A tyrosine on a helix of the target, a phage protein, lay between two loops of the starting nanobody. To one side of it were an isoleucine and a phenylalanine, and to the other a helical surface mixing polar, nonpolar and acidic side chains.

Target sequence: MFEIKLKKGGVEKEFKKDFISVEDNLLAIEHQVRQQALYSGEKDIFNPAKHRKVNEAYLQMFVDMYQKQFTVEDLKQADMSILDELNELYLEALGGKKEESDEETEGEEKKEQ

Starting nanobody sequence: EVQLVESGGGLVQPGGSLTLSCAASGFNFDLYDMAWYRQAPGKKRELVAYIGISGSAAYMKSVKGRFTISRDNAKNSVYLQMNSLRAEDTAVYYCAARRFGGIRLYWGQGTLVTVSS

Co-folded model of the target and the binder:
Amino acid sequence: MFEIKLKKGGVEKEFKKDFISVEDNLLAIEHQVRQQALYSGEKDIFNPAKHRKVNEAYLQMFVDMYQKQFTVEDLKQADMSILDELNELYLEALGGKKEESDEETEGEEKKEQ
Amino acid sequence: EVQLVESGGGLVQPGGSLTLSCAASGFNFDLYDMAWYRQAPGKKRELVAYIGISGSAAYMKSVKGRFTISRDNAKNSVYLQMNSLRAEDTAVYYCAARRFGGIRLYWGQGTLVTVSS
Repeated sequence: MFEIKLKKGGVEKEFKKDFISVEDNLLAIEHQVRQQALYSGEKDIFNPAKHRKVNEAYLQMFVDMYQKQFTVEDLKQADMSILDELNELYLEALGGKKEESDEETEGEEKKEQ
Repeated sequence: EVQLVESGGGLVQPGGSLTLSCAASGFNFDLYDMAWYRQAPGKKRELVAYIGISGSAAYMKSVKGRFTISRDNAKNSVYLQMNSLRAEDTAVYYCAARRFGGIRLYWGQGTLVTVSS
């Protein structure tokens, strides 16, 4: 289960996603391709407009993954820390590995205690 | 918590060389793209050099051939070798990190490079 909190009309609301669908995986692959293209060429990587285009598509990807319950503008108004939460959904949608930084934040959970 | 600590800045003569270092902690360094930005007085911060998780590097036009970005994943560090320095290279240099796939940048505090005769 994934969830995020956003302010809409001055009120904080929660939005949930129960599972990663096949469509979510396709959307994540599309972002991976767009970002790889941006960072593969020196001309594009130094072009601010190209960065904005890819980054807005990244935000739109999450709007679509959450069934359009909020908008890109809602995400743009959120605290920047939301990007860390969204990135976890993106990585899970790709089928990627869990990031090791978790063991530093919650204590060593892998030990039988 | 992501932490980036730059070092190696200082005063150097035109035509000289300087090596900047950035020590990273609080994240899995292997999964992050790294970059150097700089900000001259009264100017906007600009990307100078970028190095991806694969080691692939890119440079802004004015520094290509003079600067070399490198990373050492065993030491969780990124470096900027600056050669043939010019007065226009004077700036505060910032280390930046971005998780592969994400768009958020994390910043260090910066290190000052002054190129002056």

All structures and binding changes in this ranked series of variants were computed, and none was measured in the laboratory. Residues are numbered sequentially along each chain, not by an antibody scheme.

The tyrosine, target Y39, touched binder Y50 in CDR2 and R98 in CDR3. Binder framework residues L47 and M60 covered the target's I45/F46 patch, and binder K64 paired with target E42.

Round 1 tested R98Y+Y106K in CDR3. Binder R98 had hydrogen-bonded to target Q35 and Y39 and lain against the latter, while binder Y106 had hydrogen-bonded to target D84. The predicted outcome was a large loss of engagement. No reliable placement of the binder emerged, and the two mutations could not be separated here, although each removed a polar contact.

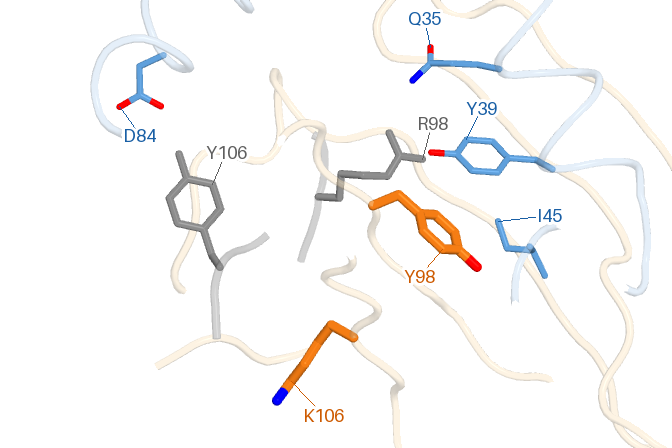
R98Y+Y106K beside target Q35, Y39 and D84, with old side chains gray, new ones orange and target residues blue. Here and below, any dashes link polar atoms that lie close in one sampled model; the description keeps to bonds found in a majority of the models.

Round 2 introduced F27Y+Y50N+G102Q. Binder F27, in CDR1, had grazed target S101, Y50 had rested on target Y39 and I45, and the backbone of G102, in CDR3, had hydrogen-bonded to target Q35. The variant lost predicted affinity relative to the start, and its contacts were uncertain. Glutamine may have crowded the loop, but no single mutation could be blamed.

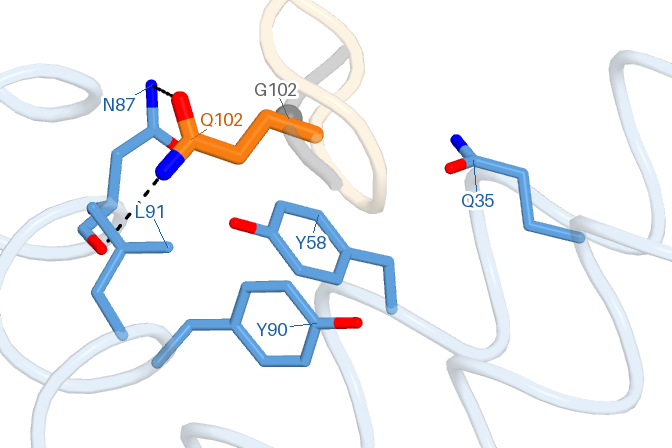
G102Q among target Q35, Y58, N87, Y90 and L91.

Round 3 made the single mutation R104N. This CDR3 arginine had lain along target M80 and L83 and formed a salt bridge with D84. Carrying R104N, the binder was severely impaired in modelled binding compared with the start. Its position was unresolved, but asparagine plausibly lacked both the charge for the aspartate and the length to cover the nonpolar pair.

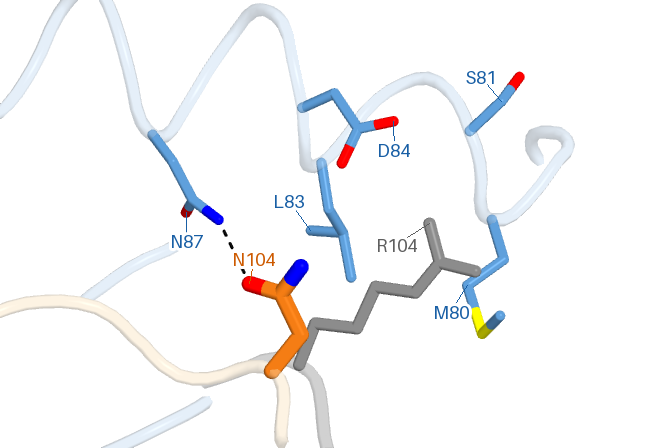
R104N near target M80, L83 and D84.

Round 4 exchanged the same arginine, with the same contacts, for a hydrophobic residue through R104I. For predicted binding, this was very harmful, and no dependable complex was obtained. Together with R104N, it suggested that neither a short polar nor a nonpolar side chain could replace arginine's combination of reach and charge. The start remained the current lead.

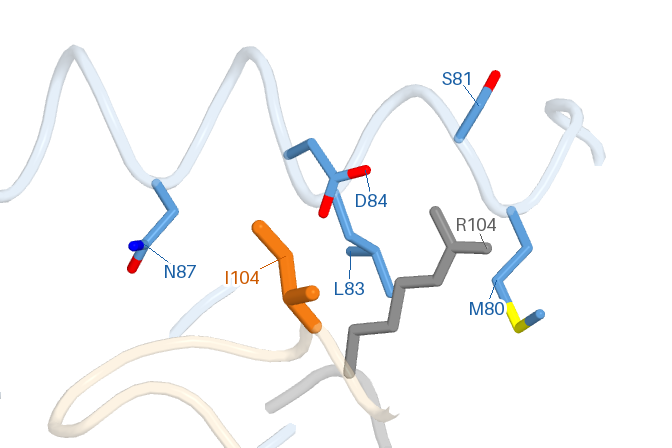
R104I laid onto the earlier pose, beside target M80, L83 and D84.

Round 5 combined G26T+A58I. Binder G26, in CDR1, had only brushed target E104, and A58, in CDR2, had touched target E42. With both mutations included, the binder was expected to outbind the start, and it became the current lead. In a shifted pose, binder I58 contacted target S40, E42, I45 and F46, and binder F100 gained packing against target L91. T26 had no consistent partner, so fuller coverage of the hydrophobic patch by isoleucine was the likelier explanation, although A58I was never tested alone.

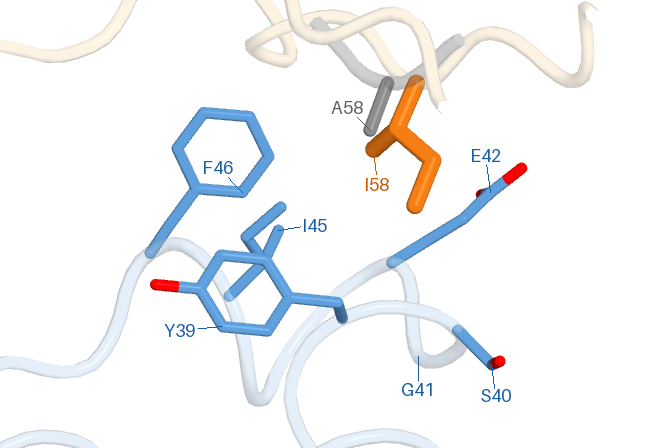
A58I with target S40, E42, I45 and F46.

Round 6 applied G101N+G102H to CDR3. The backbone of binder G101 had hydrogen-bonded to target H31 and Q35, and that of G102 to target Q35 and N87. The computed result was a steep fall in engagement from the current lead. No trustworthy pose was found. Glycine lets a backbone turn tightly and approach a surface closely, and added side chains probably interfered with one or both.

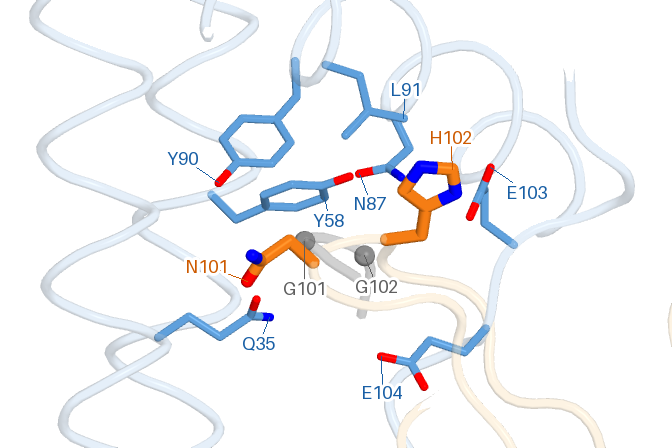
G101N+G102H superimposed on the earlier pose, near target Q35, Y58 and N87.

Round 7 examined G52R, at a CDR2 position with no consistent target contact. The variant roughly kept its predicted affinity and was not carried forward. Binder R52 hydrogen-bonded to the backbone of target Y39, but the pose moved and binder I58 lost its contact with target S40, so gain and loss may have cancelled.

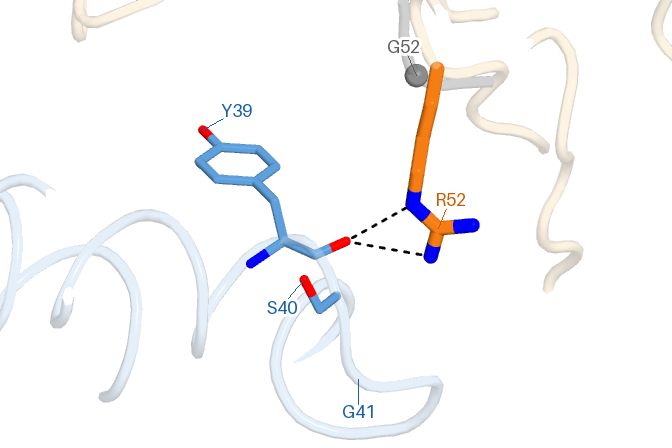
G52R beside target Y39, S40 and G41.

Round 8 tested Y50N+G52R+F100P. Binder Y50 had covered target Y39 and I45, G52 had lacked a partner, and F100, in CDR3, had touched target L91 and L94 while its backbone hydrogen-bonded to N87. With these mutations, the binder was improved in modelled binding and became the current lead. The pose shifted, leaving binder N50 against target I45, R52 lightly touching target Q36, Y39 and S40, and P100 skimming target Q35, N87, Y90 and L91. These lighter contacts did not explain the gain. Proline may have stiffened CDR3, or the smaller N50 may have made room for R52, but neither idea was tested in isolation.

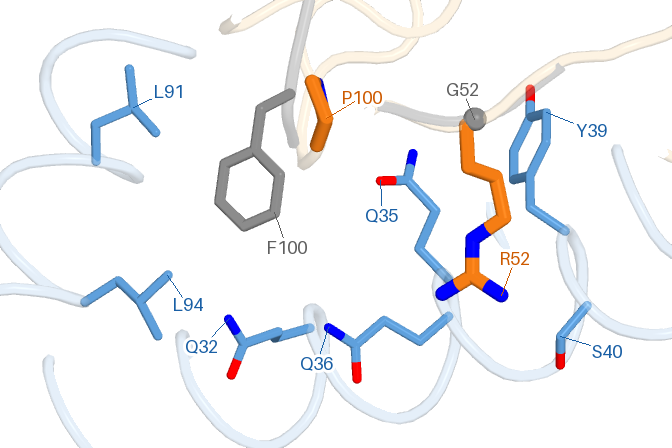
F100P and G52R with target Q35, Q36, Y39, S40, L91 and L94.

Round 9 introduced I58H, where the binder's isoleucine had contacted target S40, E42, I45 and F46. The mutation was predicted to be highly detrimental to binding. In an altered pose, histidine hydrogen-bonded to the backbone of target Y39 and retained only I45 of the four former partners. One new polar bond apparently could not make up for the broader packing of an aliphatic side chain.

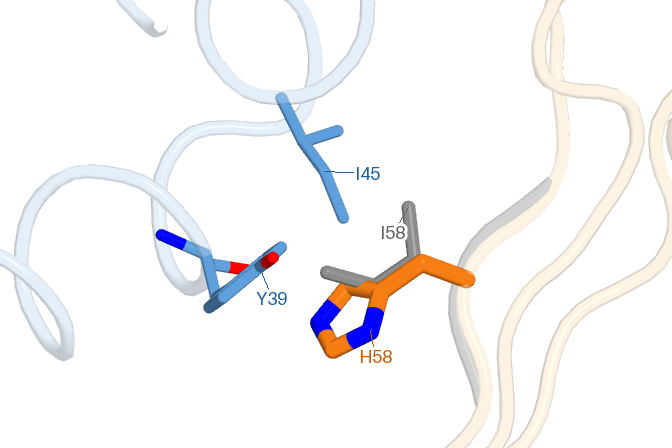
I58H near target Y39 and I45, with the old binder laid onto the new pose.

Round 10 made R52Y, replacing an arginine in glancing contact with target Q36, Y39 and S40. With tyrosine there, the binder was expected to fall far short of the current lead, and it could not be placed with confidence. Because both glycine and arginine had been accommodated, the likely difficulty was fitting a rigid ring where a flexible chain could bend aside.

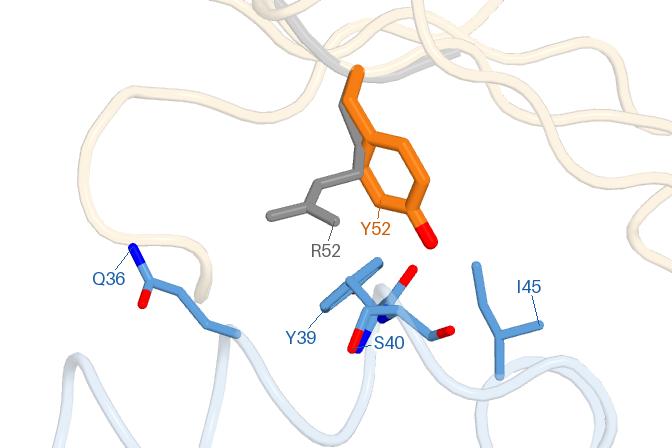
R52Y overlaid on the earlier pose, beside target Q36, Y39 and S40.

Round 11 tested Y106K alone, removing the binder tyrosine that hydrogen-bonded to target D84. The predicted effect on engagement was a large loss, with no settled pose. Although lysine could in principle pair with aspartate, the position appeared to need the shape of the ring or its precisely held hydroxyl. This mutation might therefore have sufficed for the loss in round 1.

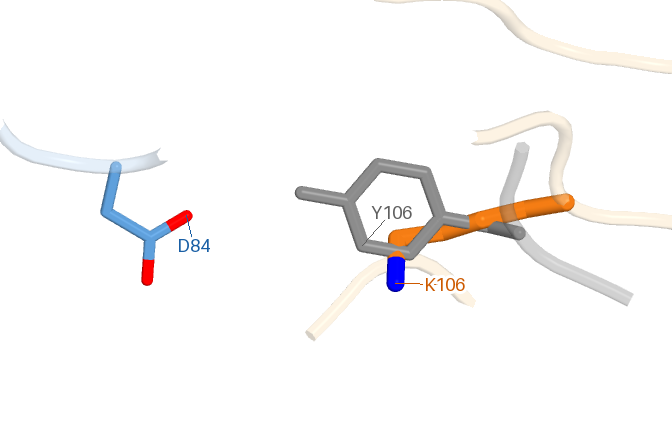
Y106K beside target D84.

Round 12 combined Y59A+R98E+R99Y. Binder Y59, in CDR2, had grazed target F46, R98 had hydrogen-bonded to target Q35 and Y39, and R99 had brushed target N87 and L91. The variant lost much of its computed affinity and gave no interpretable contacts. Losing the R98 bonds and making CDR3 more negative near target D84 and E88 were both plausible causes.

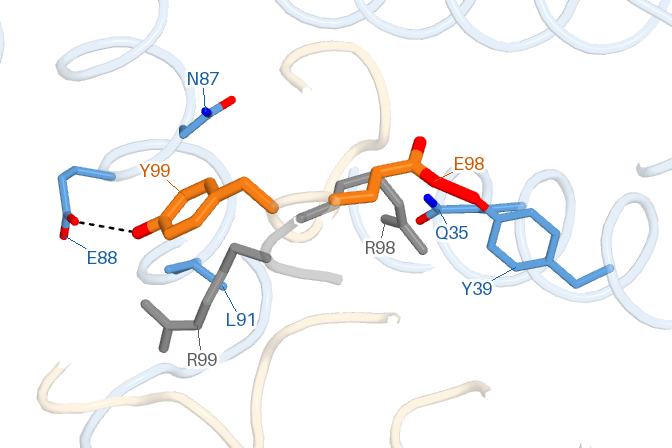
R98E and R99Y among target Q35, Y39, N87, E88 and L91.

Round 13 placed G101Y+G102R+I103R in CDR3. The binder's glycines had made backbone hydrogen bonds to target H31, Q35 and N87, and I103 had nestled against target N55, Y58 and L83. Bearing all three mutations, the binder was greatly weakened in predicted binding. No pose was reliable. Three bulky side chains probably overfilled a close-fitting surface, with one bringing charge into a largely nonpolar site.

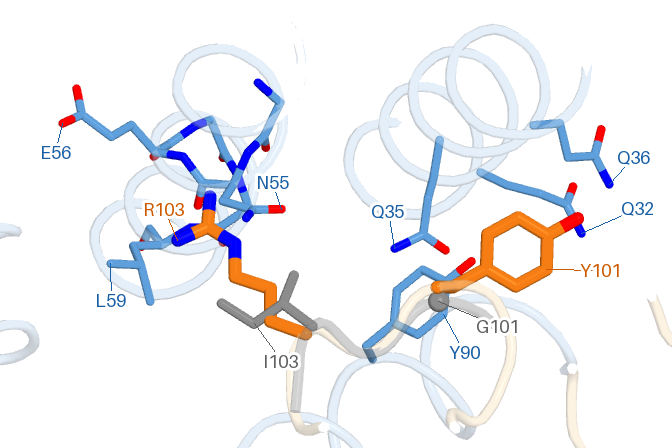
G101Y and I103R laid onto the earlier pose, near target Q35, N55, Y58 and Y90.

Round 14 examined I53T, at a CDR2 residue without a stable target contact. For modelled binding, the mutation was beneficial, and the variant became the current lead. T53 made no stable contact either, but the pose shifted and binder R99 gained a salt bridge with target D84. The effect was presumably indirect, and the contacts did not reveal how threonine brought it about.

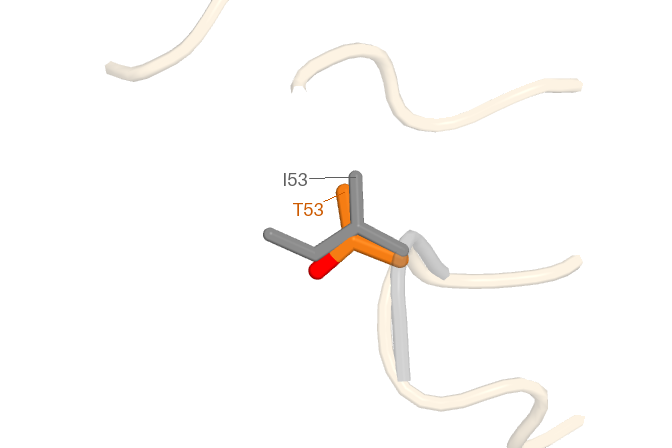
I53T, with no target residue close enough to be drawn.

Round 15 tested R52F+P100G+I103S. In the current lead, R52 hydrogen-bonded to target S40, the P100 backbone bonded to target N87, and I103 lay against target N55, Y58 and L83. With this set included, the binder was expected to underperform the current lead by a wide margin. Its placement was uncertain. A ring at position 52, as in round 10, a looser CDR3 and the loss of isoleucine's packing could each have contributed.

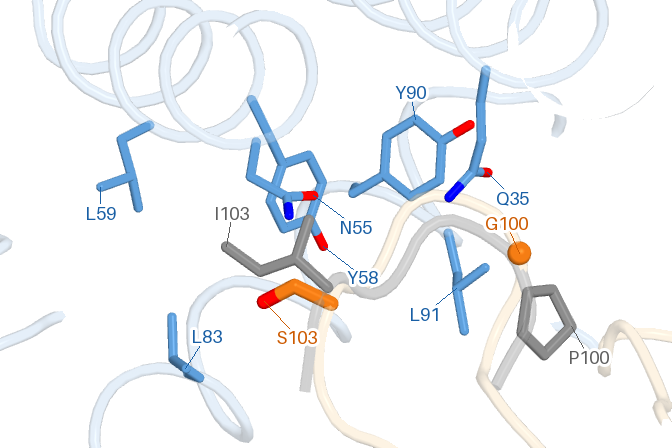
P100G and I103S with target Q35, N55, Y58, L83 and L91.

Round 16 paired I58E+G101N. Binder I58 had spanned target S40, E42, I45 and F46, and the G101 backbone had bonded to target H31 and Q35. The computed outcome was a sharp drop in engagement, without a credible pose. Glutamate would have set a negative charge beside target E42 and the hydrophobic patch, while G101N had also figured in the loss of round 6, so either could have been responsible.

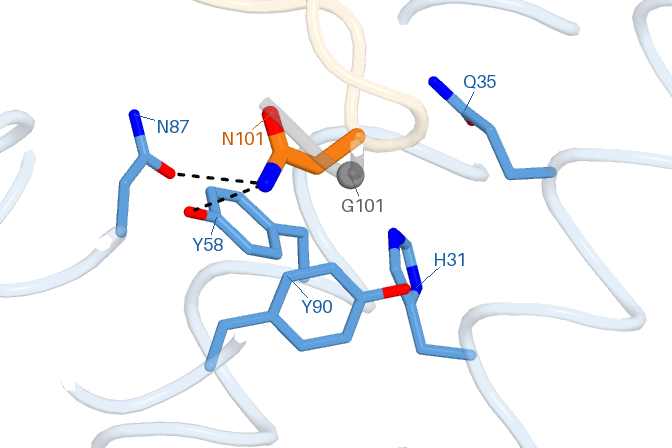
G101N near target H31, Q35 and N87.

Round 17 introduced N50W+R98V. Binder N50 had touched target I45, and R98 had both packed against and hydrogen-bonded to target Q35 and Y39. The variant lost a great deal of predicted affinity, and its contacts could not be assigned. Valine's side chain could not supply those hydrogen bonds, and tryptophan may have been too large for a position that had accepted tyrosine and asparagine.

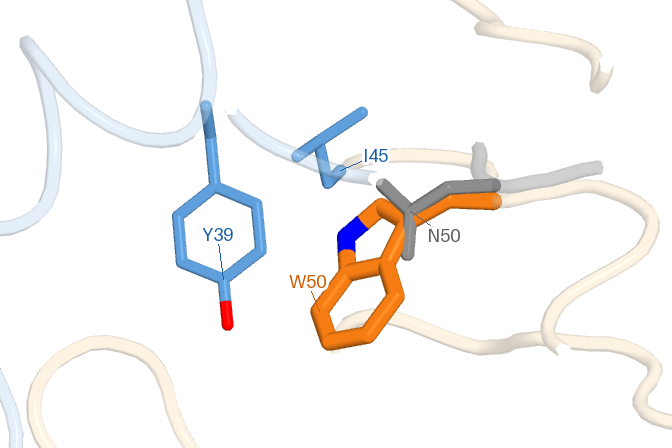
N50W beside target Y39 and I45.

The best design overall was that of round 14, carrying G26T+Y50N+G52R+I53T+A58I+F100P. It ranked far above the start in predicted binding, and its interface was modelled with confidence.

Final nanobody sequence: EVQLVESGGGLVQPGGSLTLSCAASTFNFDLYDMAWYRQAPGKKRELVANIRTSGSAIYMKSVKGRFTISRDNAKNSVYLQMNSLRAEDTAVYYCAARRPGGIRLYWGQGTLVTVSS

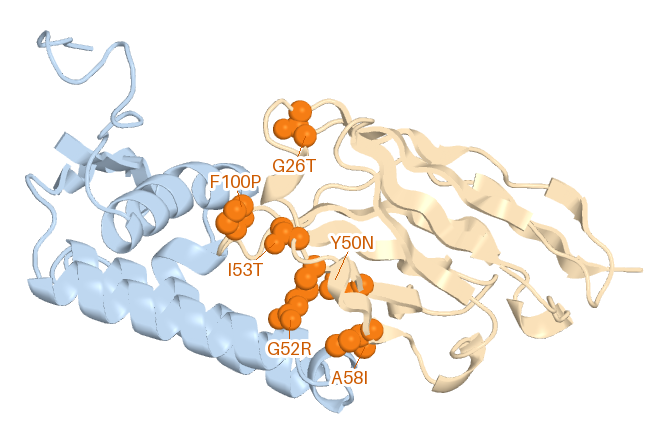
The whole final complex, with the target pale blue, the binder pale orange and side chains that differ from the start as orange spheres.

Against this target, the predictions favored a CDR3 that lay close to the helices. Binder R98 bonded to target Q35 and Y39, glycines at 101 and 102 brought the backbone up to target H31 and Q35, and the aliphatic I103 sat against target N55, Y58 and L83, although these four positions were only mutated in combinations. Single mutations gave firmer support to the long, cationic R104 and the aromatic hydroxyl of Y106, both directed at target D84. Binder R99 added salt bridges to target D84 and E88.

At the target's I45/F46 patch, the predictions favored nonpolar cover from binder I58, L47 and M60, flanked by K64 pairing with target E42. Binder N50, R52 and P100 were favored as a set, and T53 without any steady contact of its own. The changes predicted to be worth avoiding were histidine at binder position 58, an aromatic ring at 52, shorter neutral residues at 104 and lysine at 106, along with, less certainly, an acid at 58, replacement of R98 or I103, and side chains on the two CDR3 glycines.